Designing an antibody against a Cro/C1-type HTH DNA-binding domain protein

The binder, an antibody Fv, covers a mostly helical patch of its target, a Cro/C1-type helix-turn-helix (HTH) DNA-binding domain protein. The patch includes a short loop, several basic side chains and some acidic ones.

Target sequence: MYHVDVNKLNGKIAERNTTKEALADAIGINRSTFYRRLKTSTLTIRDIHGICKELSLTANEAVEIFLAA

Starting design: VH: EVQLQQSGAELVKPGASVKISCKASGYTFTSHDMNWVKQSRGKSLEWIGYIYPRRDSTNYNQRFKGKATLTVDKSSSTAYIQLNSLTSEDSAVYYCARQKDDEVDALDYWGQGTSVTVSS VL: DIVMTQTTSSLSASLGDRVTISCRASQDIGDDLNWYQQKPDGTVKLLLYYATTLQSGVPSRFSGSGSGTDYSLTISNLEPEDIATYYCQQSDLNPWTFGGGTKLEIK

Modelled complex:
Amino acid sequence: MYHVDVNKLNGKIAERNTTKEALADAIGINRSTFYRRLKTSTLTIRDIHGICKELSLTANEAVEIFLAA
Amino acid sequence: EVQLQQSGAELVKPGASVKISCKASGYTFTSHDMNWVKQSRGKSLEWIGYIYPRRDSTNYNQRFKGKATLTVDKSSSTAYIQLNSLTSEDSAVYYCARQKDDEVDALDYWGQGTSVTVSS
Amino acid sequence: DIVMTQTTSSLSASLGDRVTISCRASQDIGDDLNWYQQKPDGTVKLLLYYATTLQSGVPSRFSGSGSGTDYSLTISNLEPEDIATYYCQQSDLNPWTFGGGTKLEIK
């Protein structure tokens, strides 16, 4: 079952000098919504597309973060 | 017991500003986002945004950017909304509402509401 | 913005009745739906969150159902204190949006 690699995601957030809260705002959801979806592994495709765009992730980075085994 | 006590009704002229307070008690103020909601005469509710008191970080409904400014005073456990350049369209009841927790997107306690009337 | 529609703006029922209030979202909101009760004096209470989860202290005669775009609030065994306006609200996407409300009157 795939899951989000939160450590790699946190690394990219830090690399871009931003926060989970600012990222949530940029992708159009509330902070609490983002935290819940991360914790429960229920990020939507819309969420993932927004994260990839905001953090300027390459396709390989997106696979490593969002399709972790 | 959680309580949100809002400041009293405001009657103001067009172009003025108003600042509404929301004093919180019965919980750790910095642990919950404070939201603001507008209810216009048509009974429609509009989410204005929230402020996270621990970081003073805000998130606004785009419709209210430039109109509303959300702030907090952590020492008095009080949240504020300032409304600028008031017009008759800003006449409404304004509520503060506490977010249940960091992972639940629901507003579990609401203030009593503050009526703002903008008259010429 | 996600538009939340409560097609019934006003509803009359008798004490003891079972009442269902409908709410439709303009797109799938993934059960990110809350229900609020606003009494005539303006006080607002959270009834349900995540479409079906009952808030602490809310009587069990309140229940929620639905998924995707179609949601309902059901009040069984209607009581006089249930005179209020009921609002659905989505939290799936900013800005959070509310339905227009359903005013419940007891005849």

All structures and outcomes here are computed, and none has been checked by experiment. HC and LC mark the binder's heavy and light chains, each numbered sequentially rather than by an antibody scheme. Every variant is made from the running best and compared with it.

What happens with HC D33W, in CDR-H1?

Prediction: The variant ranks lower. HC D33 forms a salt bridge with target R31, which a bulky, neutral tryptophan cannot supply. That loss may be the cause, but the variant cannot be placed reliably on the target.

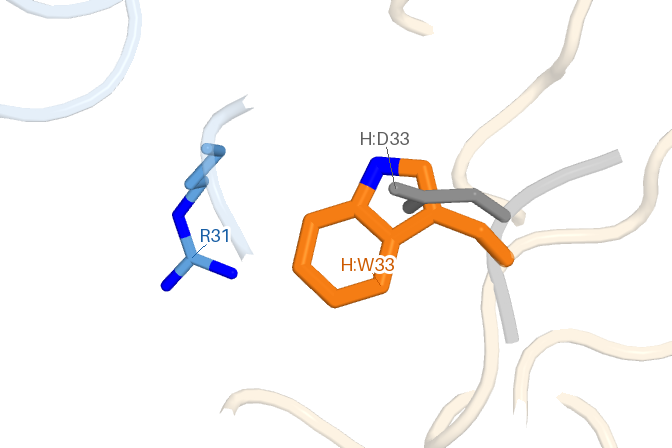
HC D33W beside target R31, with the old side chain gray, the new one orange and the target blue. Throughout, dashed lines are the polar contacts of just the one model drawn; the text goes by what most predictions agree on, which may be fewer bonds.

How does LC N94I/W96L, in CDR-L3, fare?

Prediction: Predicted binding is reduced. LC N94 lies against target G28 and I29, with a backbone hydrogen bond to G28 and a hydrogen bond to target N30, on which LC W96 rests. Aliphatic replacements may suit this loop less well, though their contacts are uncertain and neither can be blamed alone.

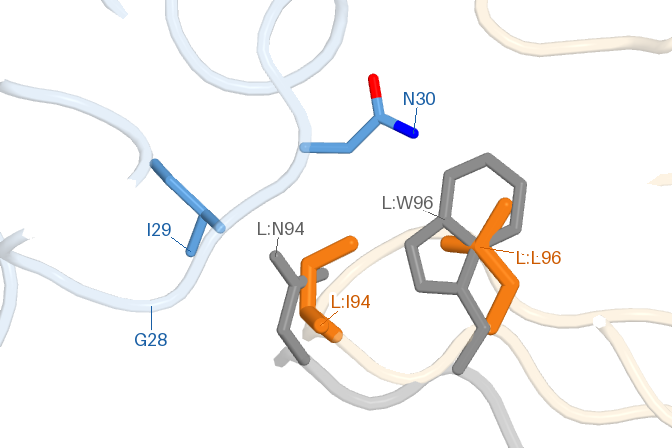
LC N94I/W96L with target G28, I29 and N30.

What does LC Y50A do in CDR-L2?

Prediction: Predicted binding is essentially unchanged. The tyrosine leans on target R36 and hydrogen-bonds to it, while alanine makes no lasting contact. The interaction appears dispensable, and the starting design remains the running best.

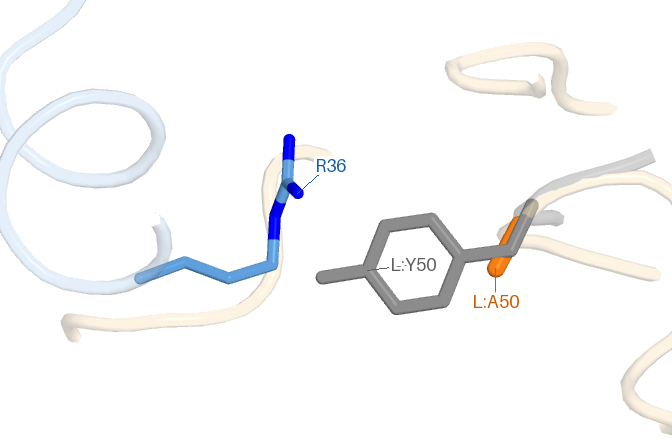
LC Y50A with target R36.

What if HC Y52I is combined with LC N94R?

Prediction: The pair is predicted to weaken binding. It removes the CDR-H2 ring that lies against target R31 and the asparagine that meets the target loop at G28 to N30. A long, positive arginine may fit poorly there, but no dependable structure emerges, and the two effects cannot be separated.

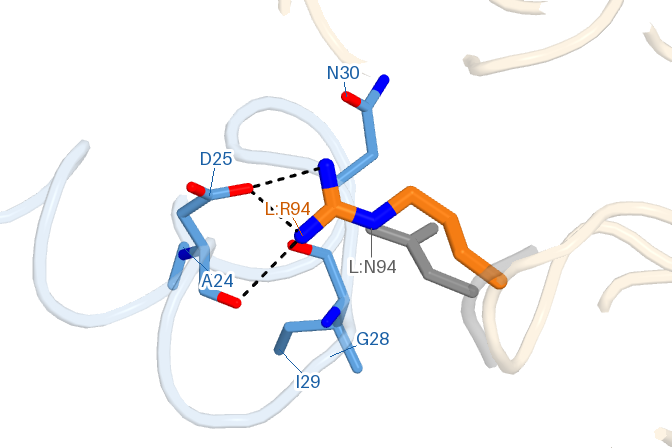
LC N94R with target D25, G28, I29 and N30.

How does HC V104Y affect the CDR-H3 interface?

Prediction: The modelled interface improves. Valine only grazes target S32, whereas tyrosine settles against target R36, plausibly because a broad ring pairs well with arginine's flat, charged end. HC D33, Y50 and Q99 also gain hydrogen bonds to target N30. In exchange, HC N59 loses its hydrogen bond to target D25, HC E103 its packing against target K39, and HC D105 its salt bridge to target R36. The mutation is carried forward.

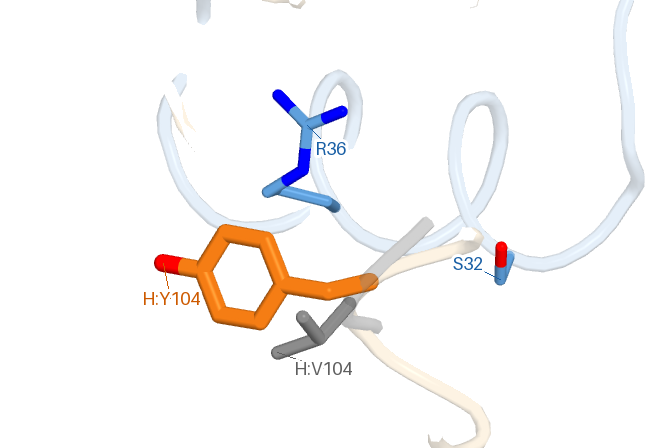
HC V104Y with target S32 and R36.

What follows from LC D32N, in CDR-L1?

Prediction: This variant ranks lower and is set aside. Aspartate forms salt bridges with target R36 and R37, while asparagine manages only a hydrogen bond to R36. HC N59 regains its bond to target D25, evidently without compensating. Since the side chain's shape hardly changes, its negative charge is probably what matters.

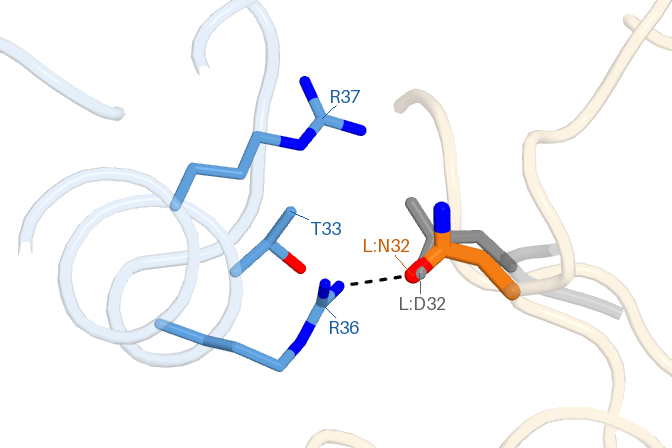
LC D32N with target T33, R36 and R37.

What does HC D105P do in CDR-H3?

Prediction: Predicted binding is greatly improved. Aspartate touches target N30 and hydrogen-bonds to target T33; proline gives up that bond and nestles against both target N30 and S32. Nearby, HC D102 trades its salt bridge with target R31 for a backbone hydrogen bond to target S32. Hydrogen bonds from HC D33 to target N30 and from HC Q99 to target S32 disappear. Proline's rigid ring may hold the loop in a closer-fitting shape. This becomes the running best.

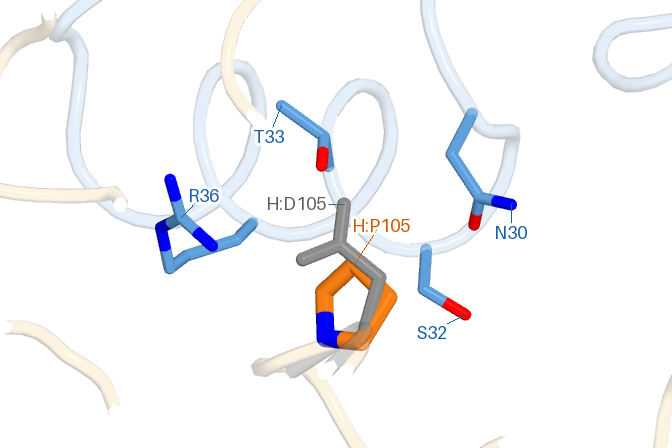
HC D105P with target N30, S32, T33 and R36.

How does HC D56G/Q99E compare?

Prediction: The modelled interface deteriorates sharply. HC position 56 has no stable contact either way, while the hydrogen bond at HC position 99 moves from target N30 to S32. HC D102 reverts from its backbone bond with target S32 to a salt bridge with R31, and HC E103 and P105 lose their packing against target R36 and N30, respectively. Despite some new contacts, the added charge may unsettle CDR-H3, though the glycine could contribute too. Neither is kept.

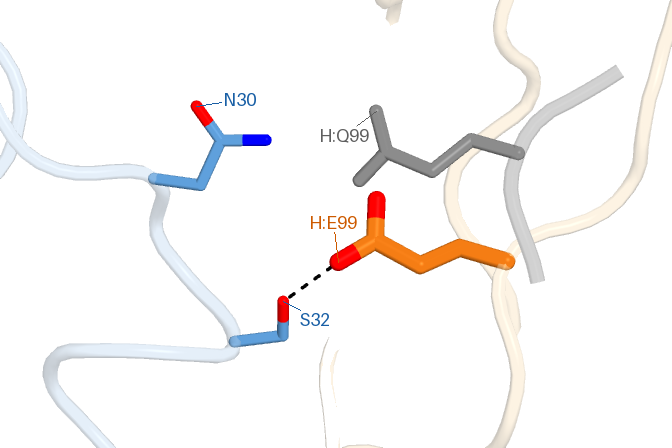
HC Q99E with target N30 and S32.

What about HC Y52S together with LC D32Y?

Prediction: Predicted binding is reduced, so the running best stays. The antibody sits differently on the target. Serine loses the ring's contact with target R31, and the new LC tyrosine lies against target R31, S32 and Y35 in place of the salt bridges to R36 and R37. This fits a need for charge at LC position 32, without isolating it.

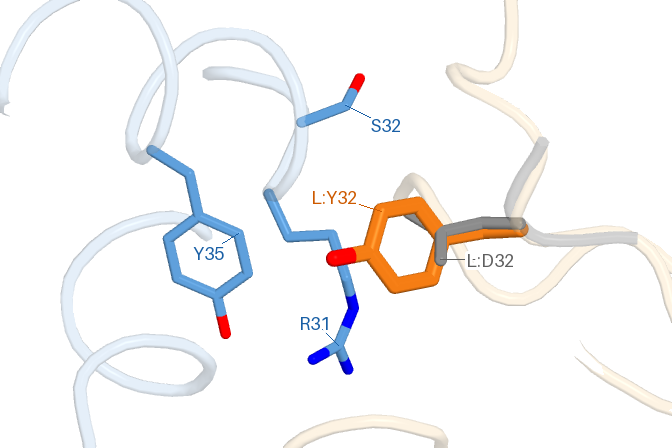
LC D32Y with target R31, S32 and Y35, the old binder overlaid on the new pose.

What comes of HC Y52Q/R55K, in CDR-H2?

Prediction: The pair is predicted to strengthen binding. Glutamine still rests against target R31 and adds a hydrogen bond to target E21, while lysine preserves arginine's salt bridge to E21. HC S57 loses its bond to that glutamate, and LC D92 gains a backbone hydrogen bond to target R46. A flexible amide may suit this mixed-charge spot, but neither mutation is tested alone. Both are carried forward.

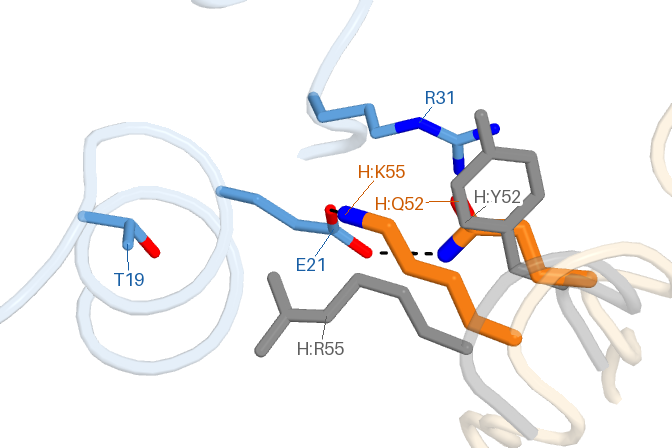
HC Y52Q/R55K with target T19, E21 and R31.

What does the neighbouring HC R54K do?

Prediction: It ranks about the same and is not adopted. Neither side chain engages the target consistently, and the charge is conserved.

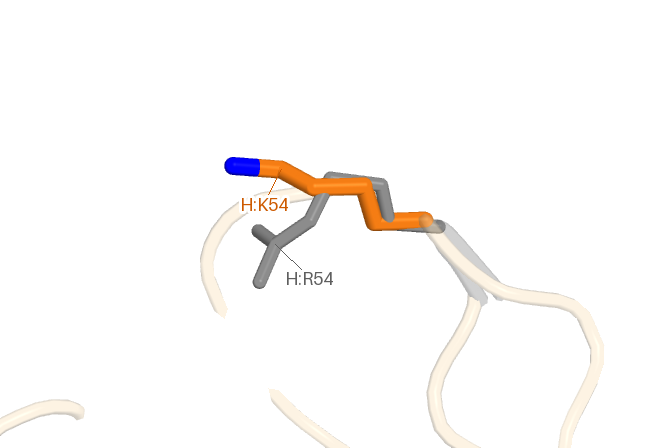
HC R54K, with no target residue near enough to draw.

How does HC P105N fare?

Prediction: It ranks far lower, and proline stays. Asparagine keeps the contact with target N30 and hydrogen-bonds to target S32 and T33, but the packing against S32 goes, as does HC D102's backbone bond to it. Both aspartate and asparagine trail proline, suggesting that loop shape matters more here than extra hydrogen bonds or simply removing a charge.

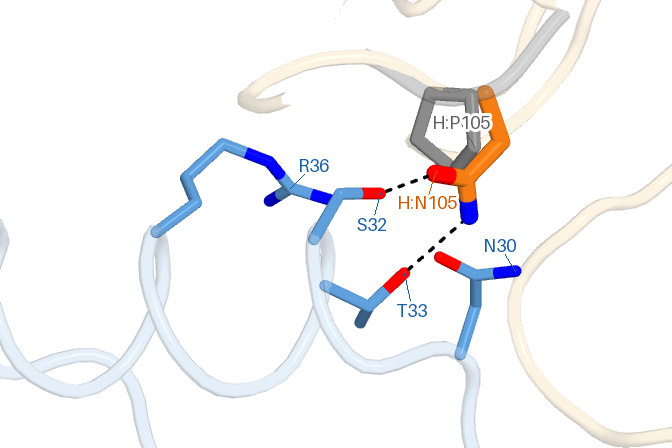
HC P105N with target N30, S32, T33 and R36.

What is the effect of LC D32F/L93R?

Prediction: Predicted binding is greatly reduced. Phenylalanine cannot make the salt bridges to target R36 and R37, and arginine replaces a leucine lying against target G28 and R46. Both mutations make the binder more positive opposite target arginines, a plausible explanation, although the variant's placement is uncertain.

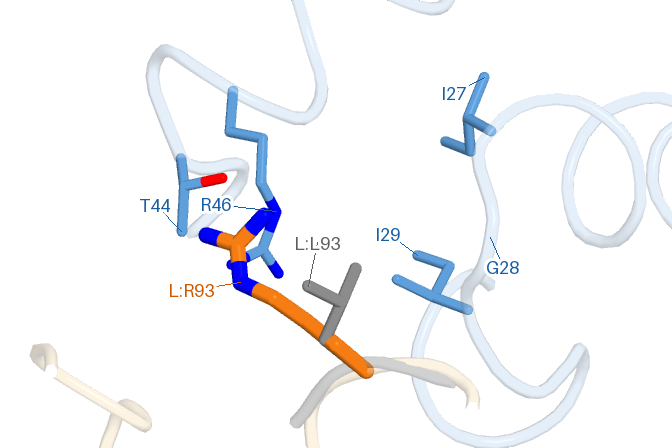
LC L93R near target G28 and R46, the variant overlaid on the earlier design's pose.

What if HC R54K is paired with LC T53N?

Prediction: The modelled interface holds roughly level. Neither position keeps up a contact with the target before or after, and neither mutation is retained.

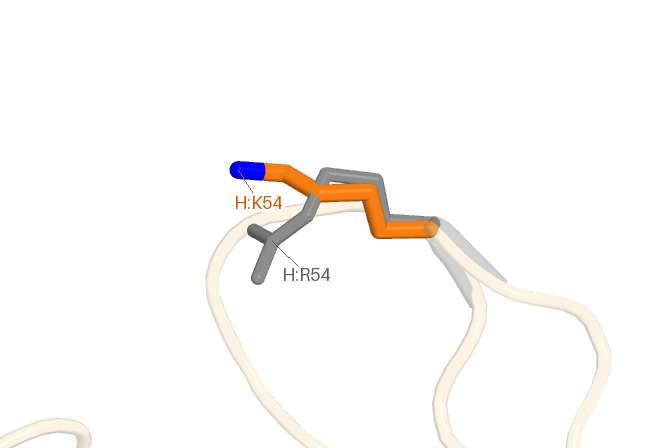
HC R54K in the paired variant, with no target residue within drawing range.

What happens with HC N59D, in CDR-H2?

Prediction: The mutation is predicted to weaken binding severely. Asparagine hydrogen-bonds to target D25, so aspartate would put like charges face to face. No trustworthy structure confirms this, but repulsion seems likelier than the missing bond alone, which the HC V104Y variant loses while still ranking higher.

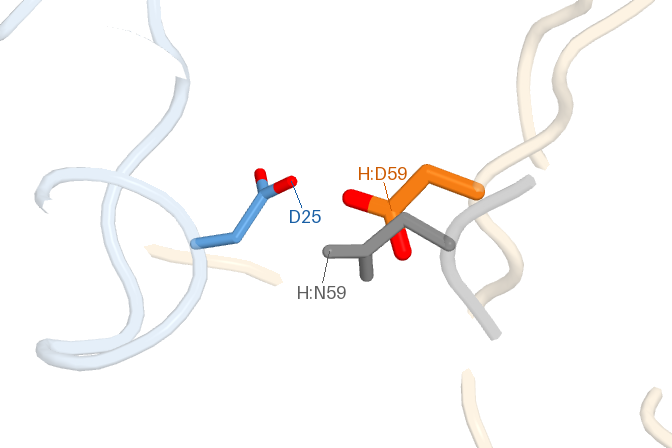
HC N59D with target D25.

How does HC Y50K/K55Y compare?

Prediction: The variant ranks far lower, and its position on the target is unresolved. HC Y50 only brushes target D25, N30 and R31, while HC K55 forms a salt bridge with target E21. Losing that bridge, placing a lysine near target R31, or both could be responsible.

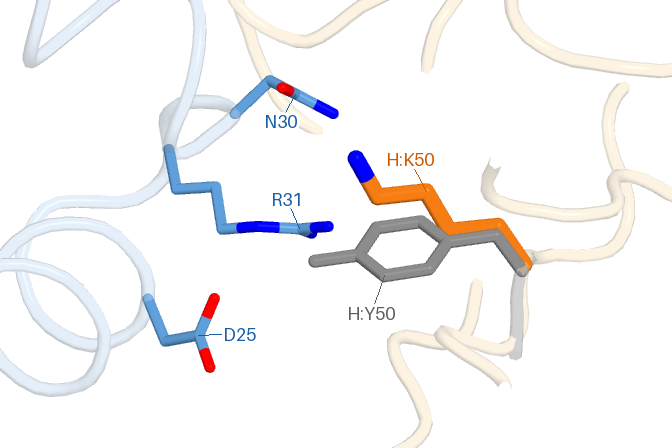
HC Y50K with target D25, N30 and R31, the variant overlaid on the earlier design's pose.

The overall best design carries HC Y52Q/R55K/V104Y/D105P and an unchanged light chain. It ranks far higher than the start, and its interface is predicted with confidence.

Final design: VH: EVQLQQSGAELVKPGASVKISCKASGYTFTSHDMNWVKQSRGKSLEWIGYIQPRKDSTNYNQRFKGKATLTVDKSSSTAYIQLNSLTSEDSAVYYCARQKDDEYPALDYWGQGTSVTVSS VL: DIVMTQTTSSLSASLGDRVTISCRASQDIGDDLNWYQQKPDGTVKLLLYYATTLQSGVPSRFSGSGSGTDYSLTISNLEPEDIATYYCQQSDLNPWTFGGGTKLEIK

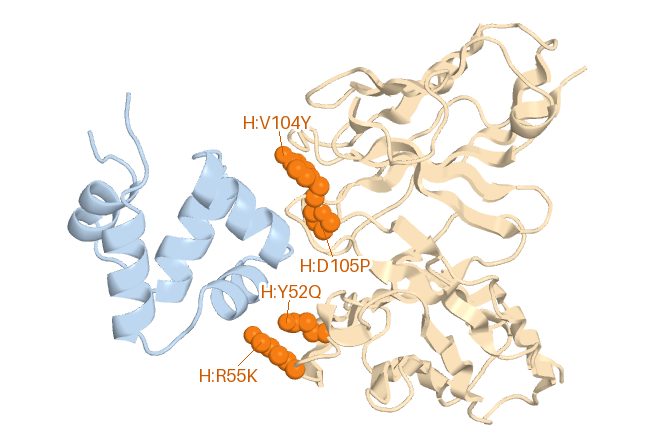
The final complex, with the target pale blue, the binder pale orange and side chains that differ from the start as orange spheres.

Against this target, the predictions favor acidic side chains facing the basic ones: LC D32 at target R36 and R37, and HC D33 at target R31. LC D92 at target R37 and R46 and HC E103 at target K39 follow the same pattern, though neither is varied. The target's acidic edge calls for hydrogen-bond donors or positive charge, with HC Q52 and K55 at target E21 and a neutral amide, HC N59, at target D25.

In CDR-H3, the predictions favor an aromatic HC Y104 against target R36 and especially a rigid HC P105 against target N30 and S32. They also support keeping HC Q99 and LC L93, N94 and W96 along the target loop, although that evidence comes from combined mutations. The changes to avoid are removing the acids that pair with target arginines, placing an acid opposite target D25, and trading the proline's fit for more hydrogen bonds.